# Point mutations in a minibinder against a nuclear transport factor 2 family protein

The target was a nuclear transport factor 2 family protein from Pseudomonadota.

Target sequence: MPVSQFRTKDRPAQSFDYADFFKRYAKAFEQSLADPSHIPTLRSFFAEHFLGLSFEGTVEAGTNDENFGRMLDEGYAFYKAIGTTAMRVEKVIAQPLHEDHDRIEVFYTAEYRRPGGAQLSIPFSVVYLTQRRADGAKIFAFIAGDEMALYRQYGLVDENGKPT

Starting binder sequence: MPILYELFVIFSLVFKNPDAEEAYELLRRQIYAGKGIEDLKEEIRRVLSDPEERSKFSEGSIYALERVLRFLERR

Computed backbone of the complex, before any changes:
Amino acid sequence: MPVSQFRTKDRPAQSFDYADFFKRYAKAFEQSLADPSHIPTLRSFFAEHFLGLSFEGTVEAGTNDENFGRMLDEGYAFYKAIGTTAMRVEKVIAQPLHEDHDRIEVFYTAEYRRPGGAQLSIPFSVVYLTQRRADGAKIFAFIAGDEMALYRQYGLVDENGKPT
Amino acid sequence: MPILYELFVIFSLVFKNPDAEEAYELLRRQIYAGKGIEDLKEEIRRVLSDPEERSKFSEGSIYALERVLRFLERR
């Protein structure tokens, strides 16, 4: 009698190279800032449906369609306005959850050029939930920190959230 | 961070309403003008409270803007 509750393709999270995955993701972000023709590559890191969660507990469902691509492009106007020039992955901590699902904490350093030419570097992290598949991994949730509070702290936006 | 959460929610709320073209364009213009979140809240309030301005927006756009404003006011 077959036992069907286990699949031979289920593997520990550490067998998948999440450091490489998120470095490619960060590179796709940087490329998309300069050229929106790279947005389809950035979208390819996401599942067909996914959740955005806030540090305050808000949950919003997204669909990985052309409208998601338009949202990304509109968001890049904001990132350019605060002077974003790079997104560097410093460290990736992967933790298995269940079966093909993992919790990944990614530690980034974002680079900014200020109007006077000064360089600013800001470290932060994001938690992702991923699903490993035959052809790689897909992000199906991201848990956001308070990004606007961080930008206010470093002077990238004013008290109204307007780029300085 | 590769996705600004507030923009993700704002545009997600708009895109759930296929007849919300005016709402989309309002949000888009504000972002390209370099407006902040508080400025966006004020512009939405202006549109919703002024009958002449409100009449320039479809029902879908008004519904979307009301939900966006509710989200922004909770932050």
């Amino acid at each position: 009698m077959p036992v069907s509750q286990f699949r031979t393709k289920d593997r520990p999270a550490q067998s998948f190279d999440y450091a490489d995955f998120f470095k490619r993701y960060a590179k796709a972000f940087e490329q998309s800032l300069a050229d929106p023709s790279h947005i389809p590559t950035l979208r390819s890191f996401f599942a067909e449906h996914f959740l955005g969660l806030s540090f305050e507990g808000t949950v919003e469902a997204g669909t990985n369609d052309e409208n998601f691509g338009r949202m990304l492009d509109e968001g890049y106007a904001f990132y350019k306005a605060i002077g974003t020039t790079a997104m560097r992955v410093e460290k990736v901590i992967a933790q298995p959850l269940h079966e093909d699902h993992d919790r990944i904490e990614v530690f980034y350093t974002a680079e900014y050029r200020r109007p006077g030419g000064a360089q600013l570097s800001i470290p932060f992290s994001v938690v992702y939930l991923t699903q490993r598949r035959a052809d790689g991994a897909k992000i199906f949730a991201f848990i956001a920190g308070d990004e606007m509070a961080l930008y206010r702290q470093y002077g990238l936006v004013d008290e109204n959230g307007k780029p300085t | 961070m590769p996705i600004l959460y507030e923009l993700f929610v704002i545009f997600s709320l708009v895109f759930k309403n296929p007849d919300a073209e005016e709402a989309y364009e309002l949000l888009r213009r504000q972002i390209y003008a370099g407006k902040g979140i508080e400025d966006l809240k004020e512009e939405i309030r202006r549109v919703l409270s002024d009958p002449e301005e409100r009449s320039k927006f479809s029902e879908g756009s008004i519904y979307a803007l009301e939900r966006v404003l509710r989200f922004l006011e909770r932050r």

All structures and effects on binding were computed, and none has been tested experimentally.

## Arginine in place of Tyr32

Tyr32, in the binder's second helix, hydrogen-bonded to target Glu74 and lay against Ala77. With arginine in its place, predicted binding improved greatly. Arg32 kept the Ala77 contact and formed salt bridges with target Asp73 and Glu74, while binder Glu21 gained one with target Arg70. A long cationic side chain probably suited the adjacent carboxylates better than a neutral phenol. This variant became the template, the best design so far and the basis for further mutations.

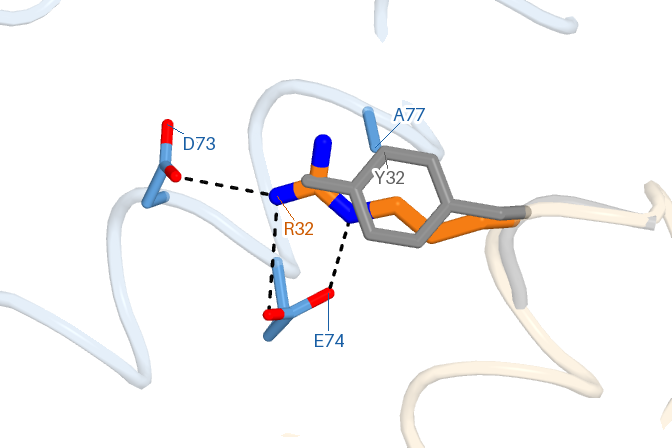
Arginine (orange) in place of Tyr32 (gray), with target Asp73, Glu74 and Ala77 (blue). Here and below, any dashes link polar atoms that lie close in one sampled model; the text goes by what most predictions agree on, which may be fewer bonds.

## Asparagine in place of Val9

Val9, in the first helix, rested against target Glu60. Compared with the template, the asparagine variant showed a large loss of predicted affinity and was discarded. Asn9 only grazed Thr58 and Glu60, and binder Tyr5 lost its contact with Ala144 and its hydrogen bond to the Gly52 backbone. Valine's compact nonpolar group may have helped seat the helix on the target's strands.

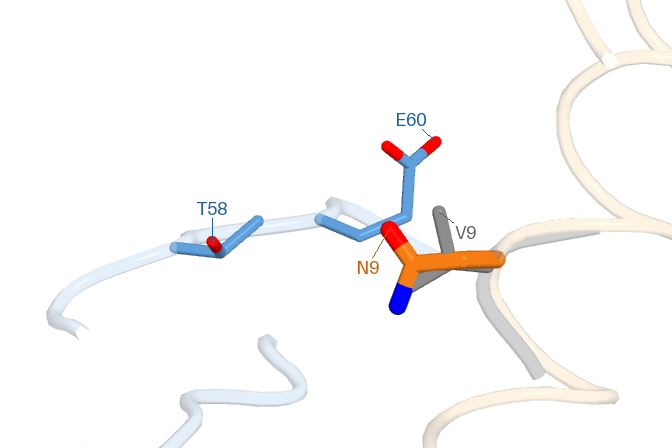
Asparagine in place of Val9, with target Thr58 and Glu60.

## Threonine in place of Ser12

Ser12, a helical turn further on, also touched target Glu60. The estimate for threonine was essentially unchanged affinity, so the template was retained. Thr12 made the same contact, suggesting that the added methyl group was accommodated but contributed little.

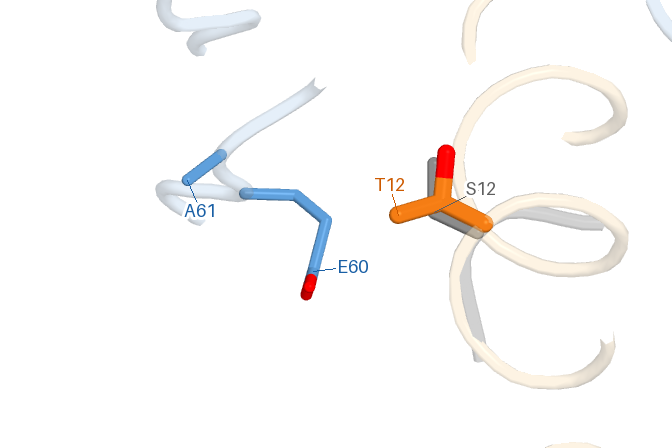
Threonine in place of Ser12, with target Glu60 and Ala61.

## Tryptophan in place of Phe11

Phe11, in the first helix, packed against target Met71 and Glu74. When introduced into the template, tryptophan had little effect on modeled binding and was not adopted. Trp11 kept both partners, although contacts shifted around binder Pro2 and Ile3. Either aromatic ring apparently covered this surface adequately.

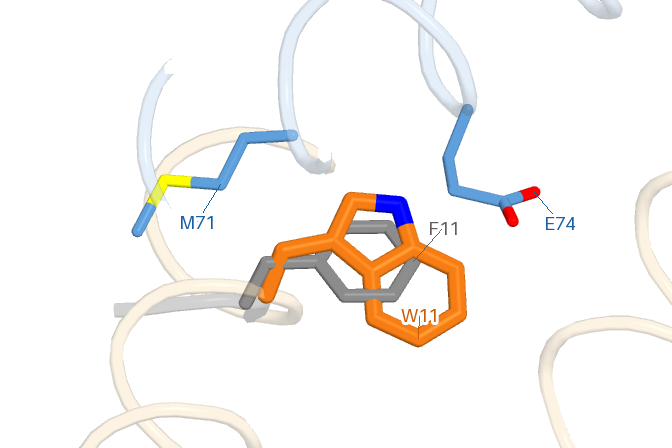
Tryptophan in place of Phe11, with target Met71 and Glu74.

## Lysine in place of Ile3

Ile3, in the binder's N-terminal loop, contacted target Phe46, Phe68, Met71, Leu72 and Phe142. Relative to the template, lysine made the predicted interaction much weaker and was rejected. Lys3 left this hydrophobic cluster, instead forming a salt bridge with Glu56 and touching Met148. Burying a charge there was probably too costly, and the new ion pair did not appear to repay the lost packing.

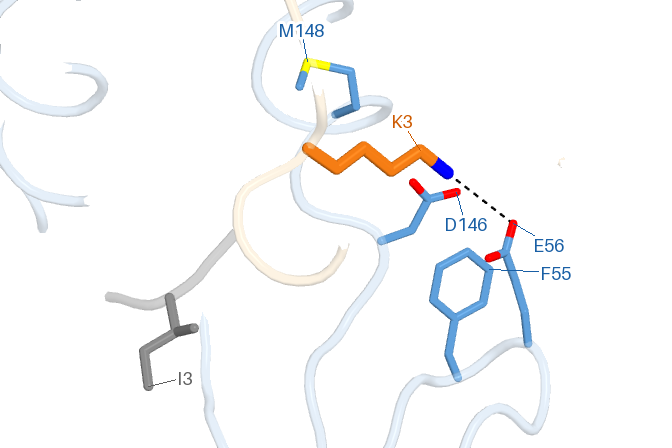
Lysine in place of Ile3, with the earlier binder overlaid on the new pose and target Phe55, Glu56, Asp146 and Met148 drawn.

## Arginine in place of Tyr24

Tyr24, in the second helix, lay against target Arg70 and hydrogen-bonded to Glu74. With arginine here, computed binding weakened sharply, and tyrosine was kept. Arg24 found no stable partner on the target, and the salt bridge between binder Glu21 and Arg70 disappeared. The ring and hydroxyl had probably served both target residues at once, whereas a cation risked repulsion from Arg70.

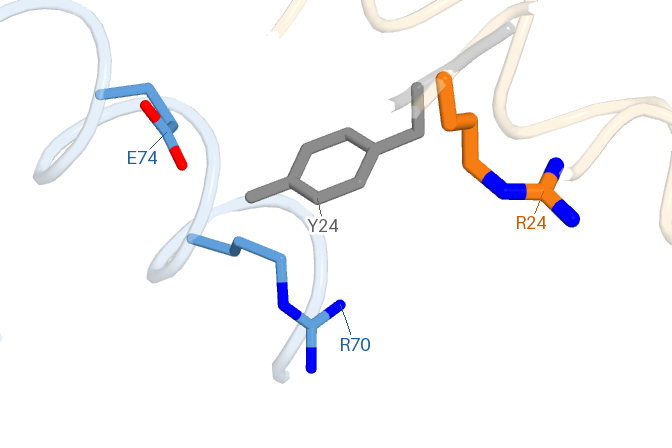
Arginine in place of Tyr24, with target Arg70 and Glu74.

## Proline in place of Leu4

Leu4, just before the first helix, touched target Phe78, Glu147 and Met148, and its backbone hydrogen-bonded to Tyr79. In comparison with the template, the proline variant showed a gain in predicted affinity. Pro4 lacked that hydrogen bond but packed against Gly75, Phe78 and Tyr79. The loop also rearranged: Met1 reached target Met87 and Tyr108, and Pro2 reached Phe46, while Ile3 left Phe46, Phe68 and Phe142. The rigid ring may have fitted the aromatic surface while holding the loop in a favorable shape. This variant, which retained Arg32, became the template.

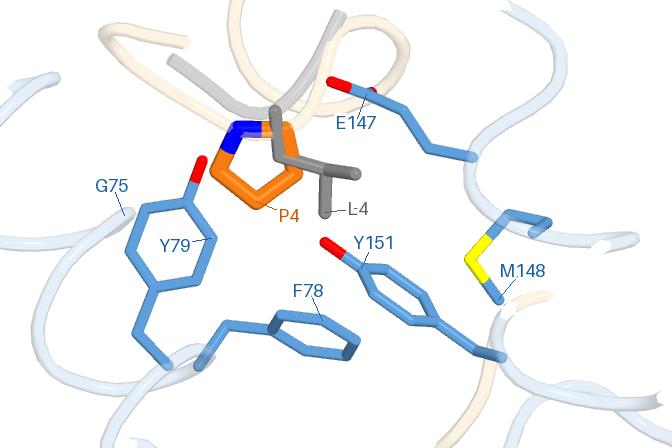
Proline in place of Leu4, with target Gly75, Phe78, Tyr79, Glu147, Met148 and Tyr151.

## Tyrosine in place of Leu7

Leu7, in the first helix, rested on target Phe78. Modeling of tyrosine indicated no real difference in affinity, and leucine stayed. Tyr7 also rested on Phe78, so the larger side chain seemed simply to reproduce the existing contact.

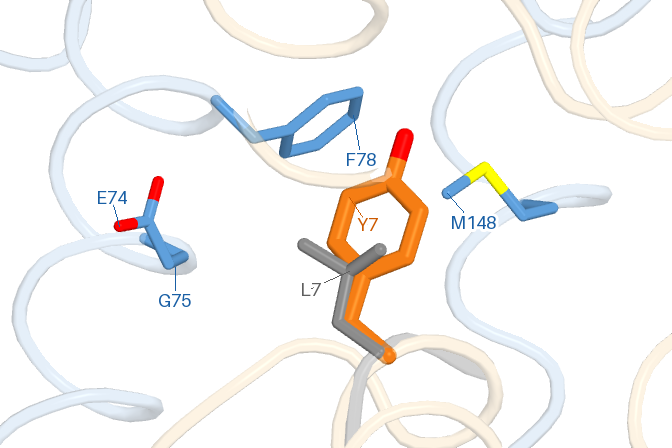
Tyrosine in place of Leu7, with target Glu74, Gly75, Phe78 and Met148.

## Valine in place of Pro4

Pro4 contacted target Gly75, Phe78 and Tyr79. When placed at this position, valine impaired predicted binding and was not carried forward. Val4 kept both aromatic partners and, like leucine, touched Met148 and made a backbone hydrogen bond to Tyr79, but it lost Gly75. Proline's rigidity or its fit against Gly75 thus seemed to matter more than that bond.

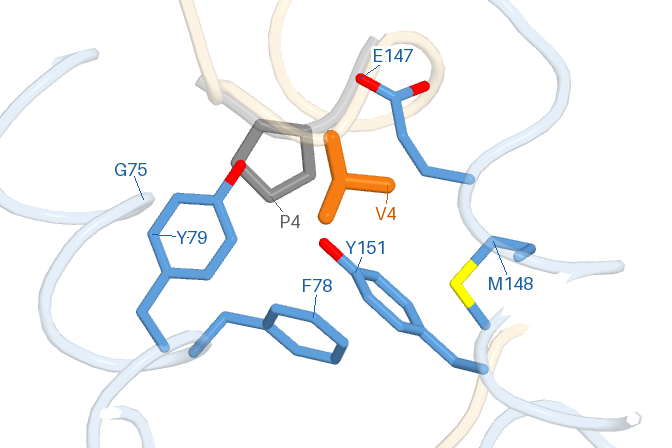
Valine in place of Pro4, with target Gly75, Phe78, Tyr79, Glu147, Met148 and Tyr151.

## Threonine in place of Pro2

Pro2, in the N-terminal loop, sat against target Phe46, Leu72 and Phe142. Relative to the template, threonine made the modeled interaction weaker, so proline remained. Thr2 hydrogen-bonded to Tyr25 and touched Leu42 and Leu72, but lost both phenylalanines. The polar contact probably could not offset reduced hydrophobic packing and a more flexible backbone.

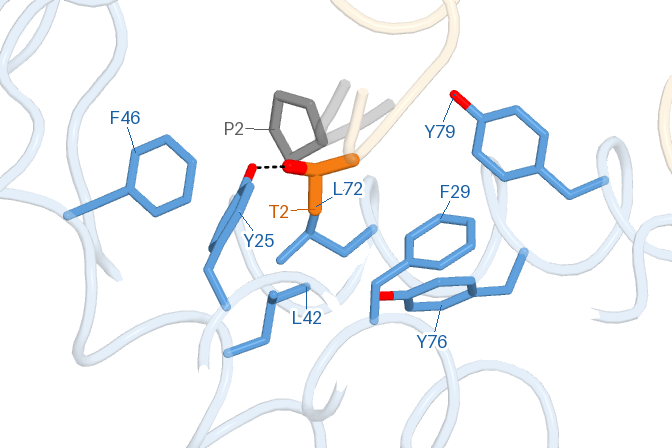
Threonine in place of Pro2, with target Tyr25, Phe29, Leu42, Phe46, Leu72, Tyr76 and Tyr79.

## Tryptophan in place of Gly36

Gly36, in the loop before the third helix, made only glancing contact with target Asn160, Gly161 and Lys162. With tryptophan, predicted binding weakened greatly, and the mutation was dropped. The variant could not be placed reliably on the target, leaving its contacts unknown. The bulky side chain may have crowded the target's C-terminal loop or disrupted a binder turn that required glycine.

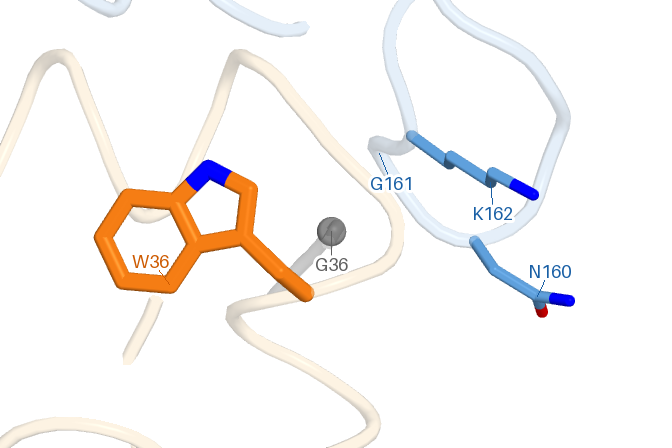
Tryptophan in place of Gly36, with the variant overlaid on the earlier pose and target Asn160, Gly161 and Lys162 drawn.

## Aspartate in place of Glu38

Glu38, in the third helix, touched target Asn160 and shared a main-chain hydrogen bond with it. Compared with the template, the aspartate variant showed about the same computed affinity and was not adopted. Asp38 still touched Asn160 and bonded to it through the backbone, which probably made side-chain length unimportant.

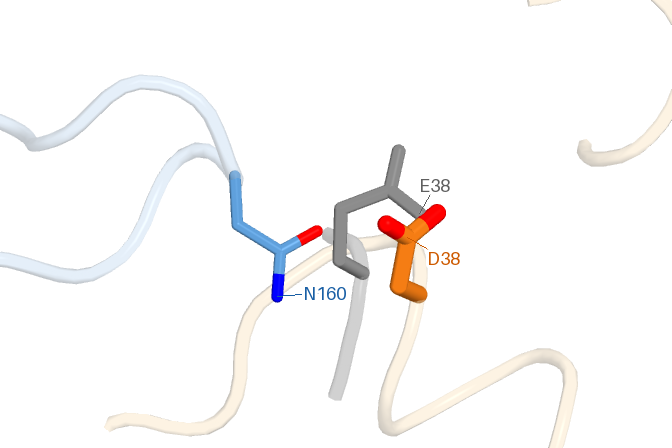
Aspartate in place of Glu38, with target Asn160.

## Methionine in place of Phe15

Phe15, in the first helix, covered target Asn67, Arg70 and Met71. The prediction for methionine was a loss of affinity, and the template stood. Met15 kept Asn67 and Met71 but lost Arg70, suggesting that the broad ring was needed to span this patch. The binder's distant Met1 also moved off Tyr25, Phe29 and Met87, which complicated the interpretation.

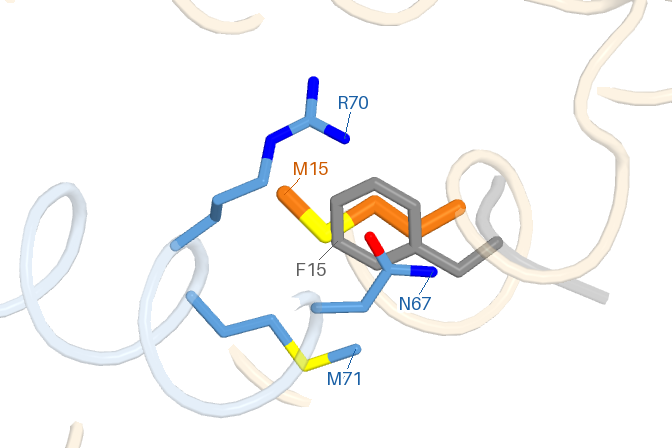
Methionine in place of Phe15, with target Asn67, Arg70 and Met71.

## Valine in place of Ile37

Ile37, in the third helix, formed a main-chain hydrogen bond with target Asn160. When introduced into the template, valine impaired modeled binding and was set aside. Val37 preserved the bond, so local contacts did not explain the loss. Binder Met1 again left Tyr25, Phe29 and Met87, though any causal link was unclear.

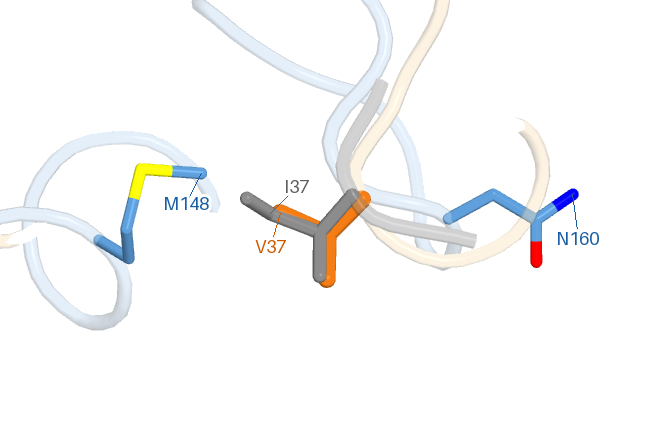
Valine in place of Ile37, with target Met148 and Asn160.

## Alanine in place of Phe15

The template's Phe15 still lay across target Asn67, Arg70 and Met71. Relative to it, alanine made the predicted interaction weaker and was rejected. Ala15 reached only Asn67, and binder Met1 shifted once more. Alanine and methionine both lost Arg70, consistent with a role for the ring's packing against that residue.

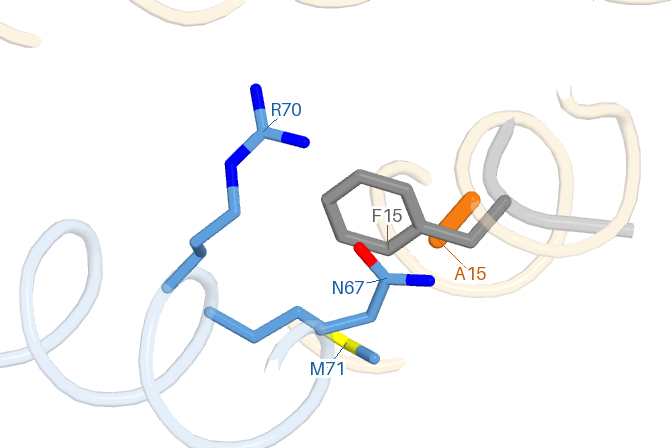
Alanine in place of Phe15, with target Asn67, Arg70 and Met71.

## Lysine in place of Tyr24

Tyr24 packed against target Arg70 and Glu74 and hydrogen-bonded to the latter. With lysine, predicted binding fell steeply, and the template was retained. No dependable model of the complex emerged. Together with the arginine variant, this suggested that a flexible cation could not replace the phenol, despite the nearby glutamate.

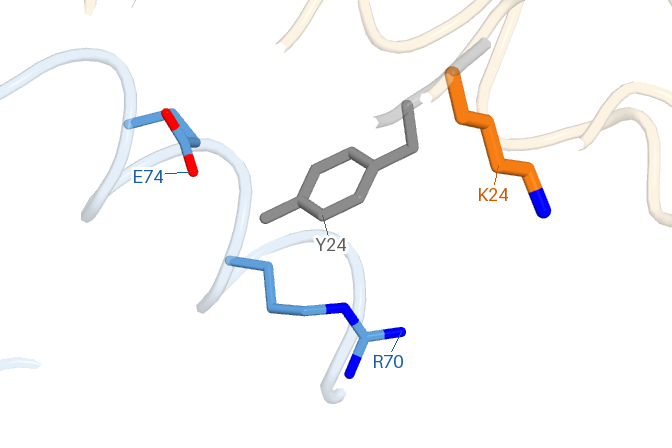
Lysine in place of Tyr24, with target Arg70 and Glu74.

## Final design and the target's preferences

The best design carried proline in place of Leu4 and arginine in place of Tyr32. It was predicted to bind far better than the starting binder, with a confidently modeled interface.

Final binder sequence: MPIPYELFVIFSLVFKNPDAEEAYELLRRQIRAGKGIEDLKEEIRRVLSDPEERSKFSEGSIYALERVLRFLERR

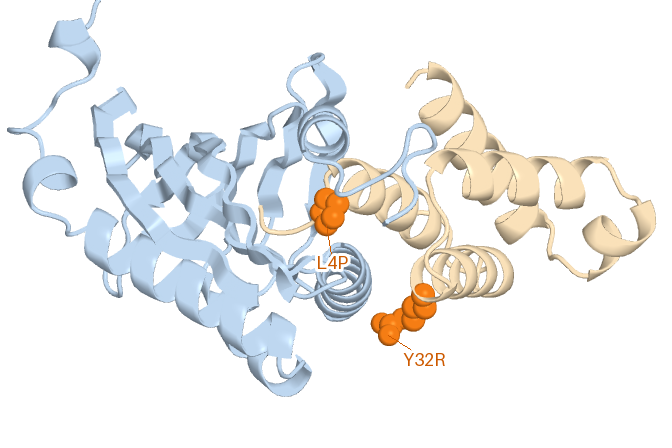
The final complex, with the target in pale blue, the binder in pale orange and the mutated side chains as orange spheres.

The predictions favored a nonpolar, conformationally restricted N-terminal loop: binder Pro2 against target Phe46, Leu72 and Phe142, Ile3 against Met71 and Leu72, and Pro4 against Gly75, Phe78 and Tyr79. In the first helix, they favored nonpolar Val9 beside target Glu60 and aromatic Phe15 beside Arg70. Binder Tyr5 and Phe8 packed extensively on the target's strands, and Lys16 paired with Glu60, but these positions were never varied. In the second helix, the models preferred arginine at position 32, facing target Asp73 and Glu74, and tyrosine at position 24, spanning Arg70 and Glu74. Near target Asn160, they favored retaining binder Gly36 and Ile37.

Positions 7, 11, 12 and 38 tolerated the single alternative tried at each, without predicted benefit. The predictions argued against positive charge at positions 3 and 24, polar replacements at 2 and 9, leucine or valine at 4, smaller nonaromatic side chains at 15, and bulk at 36.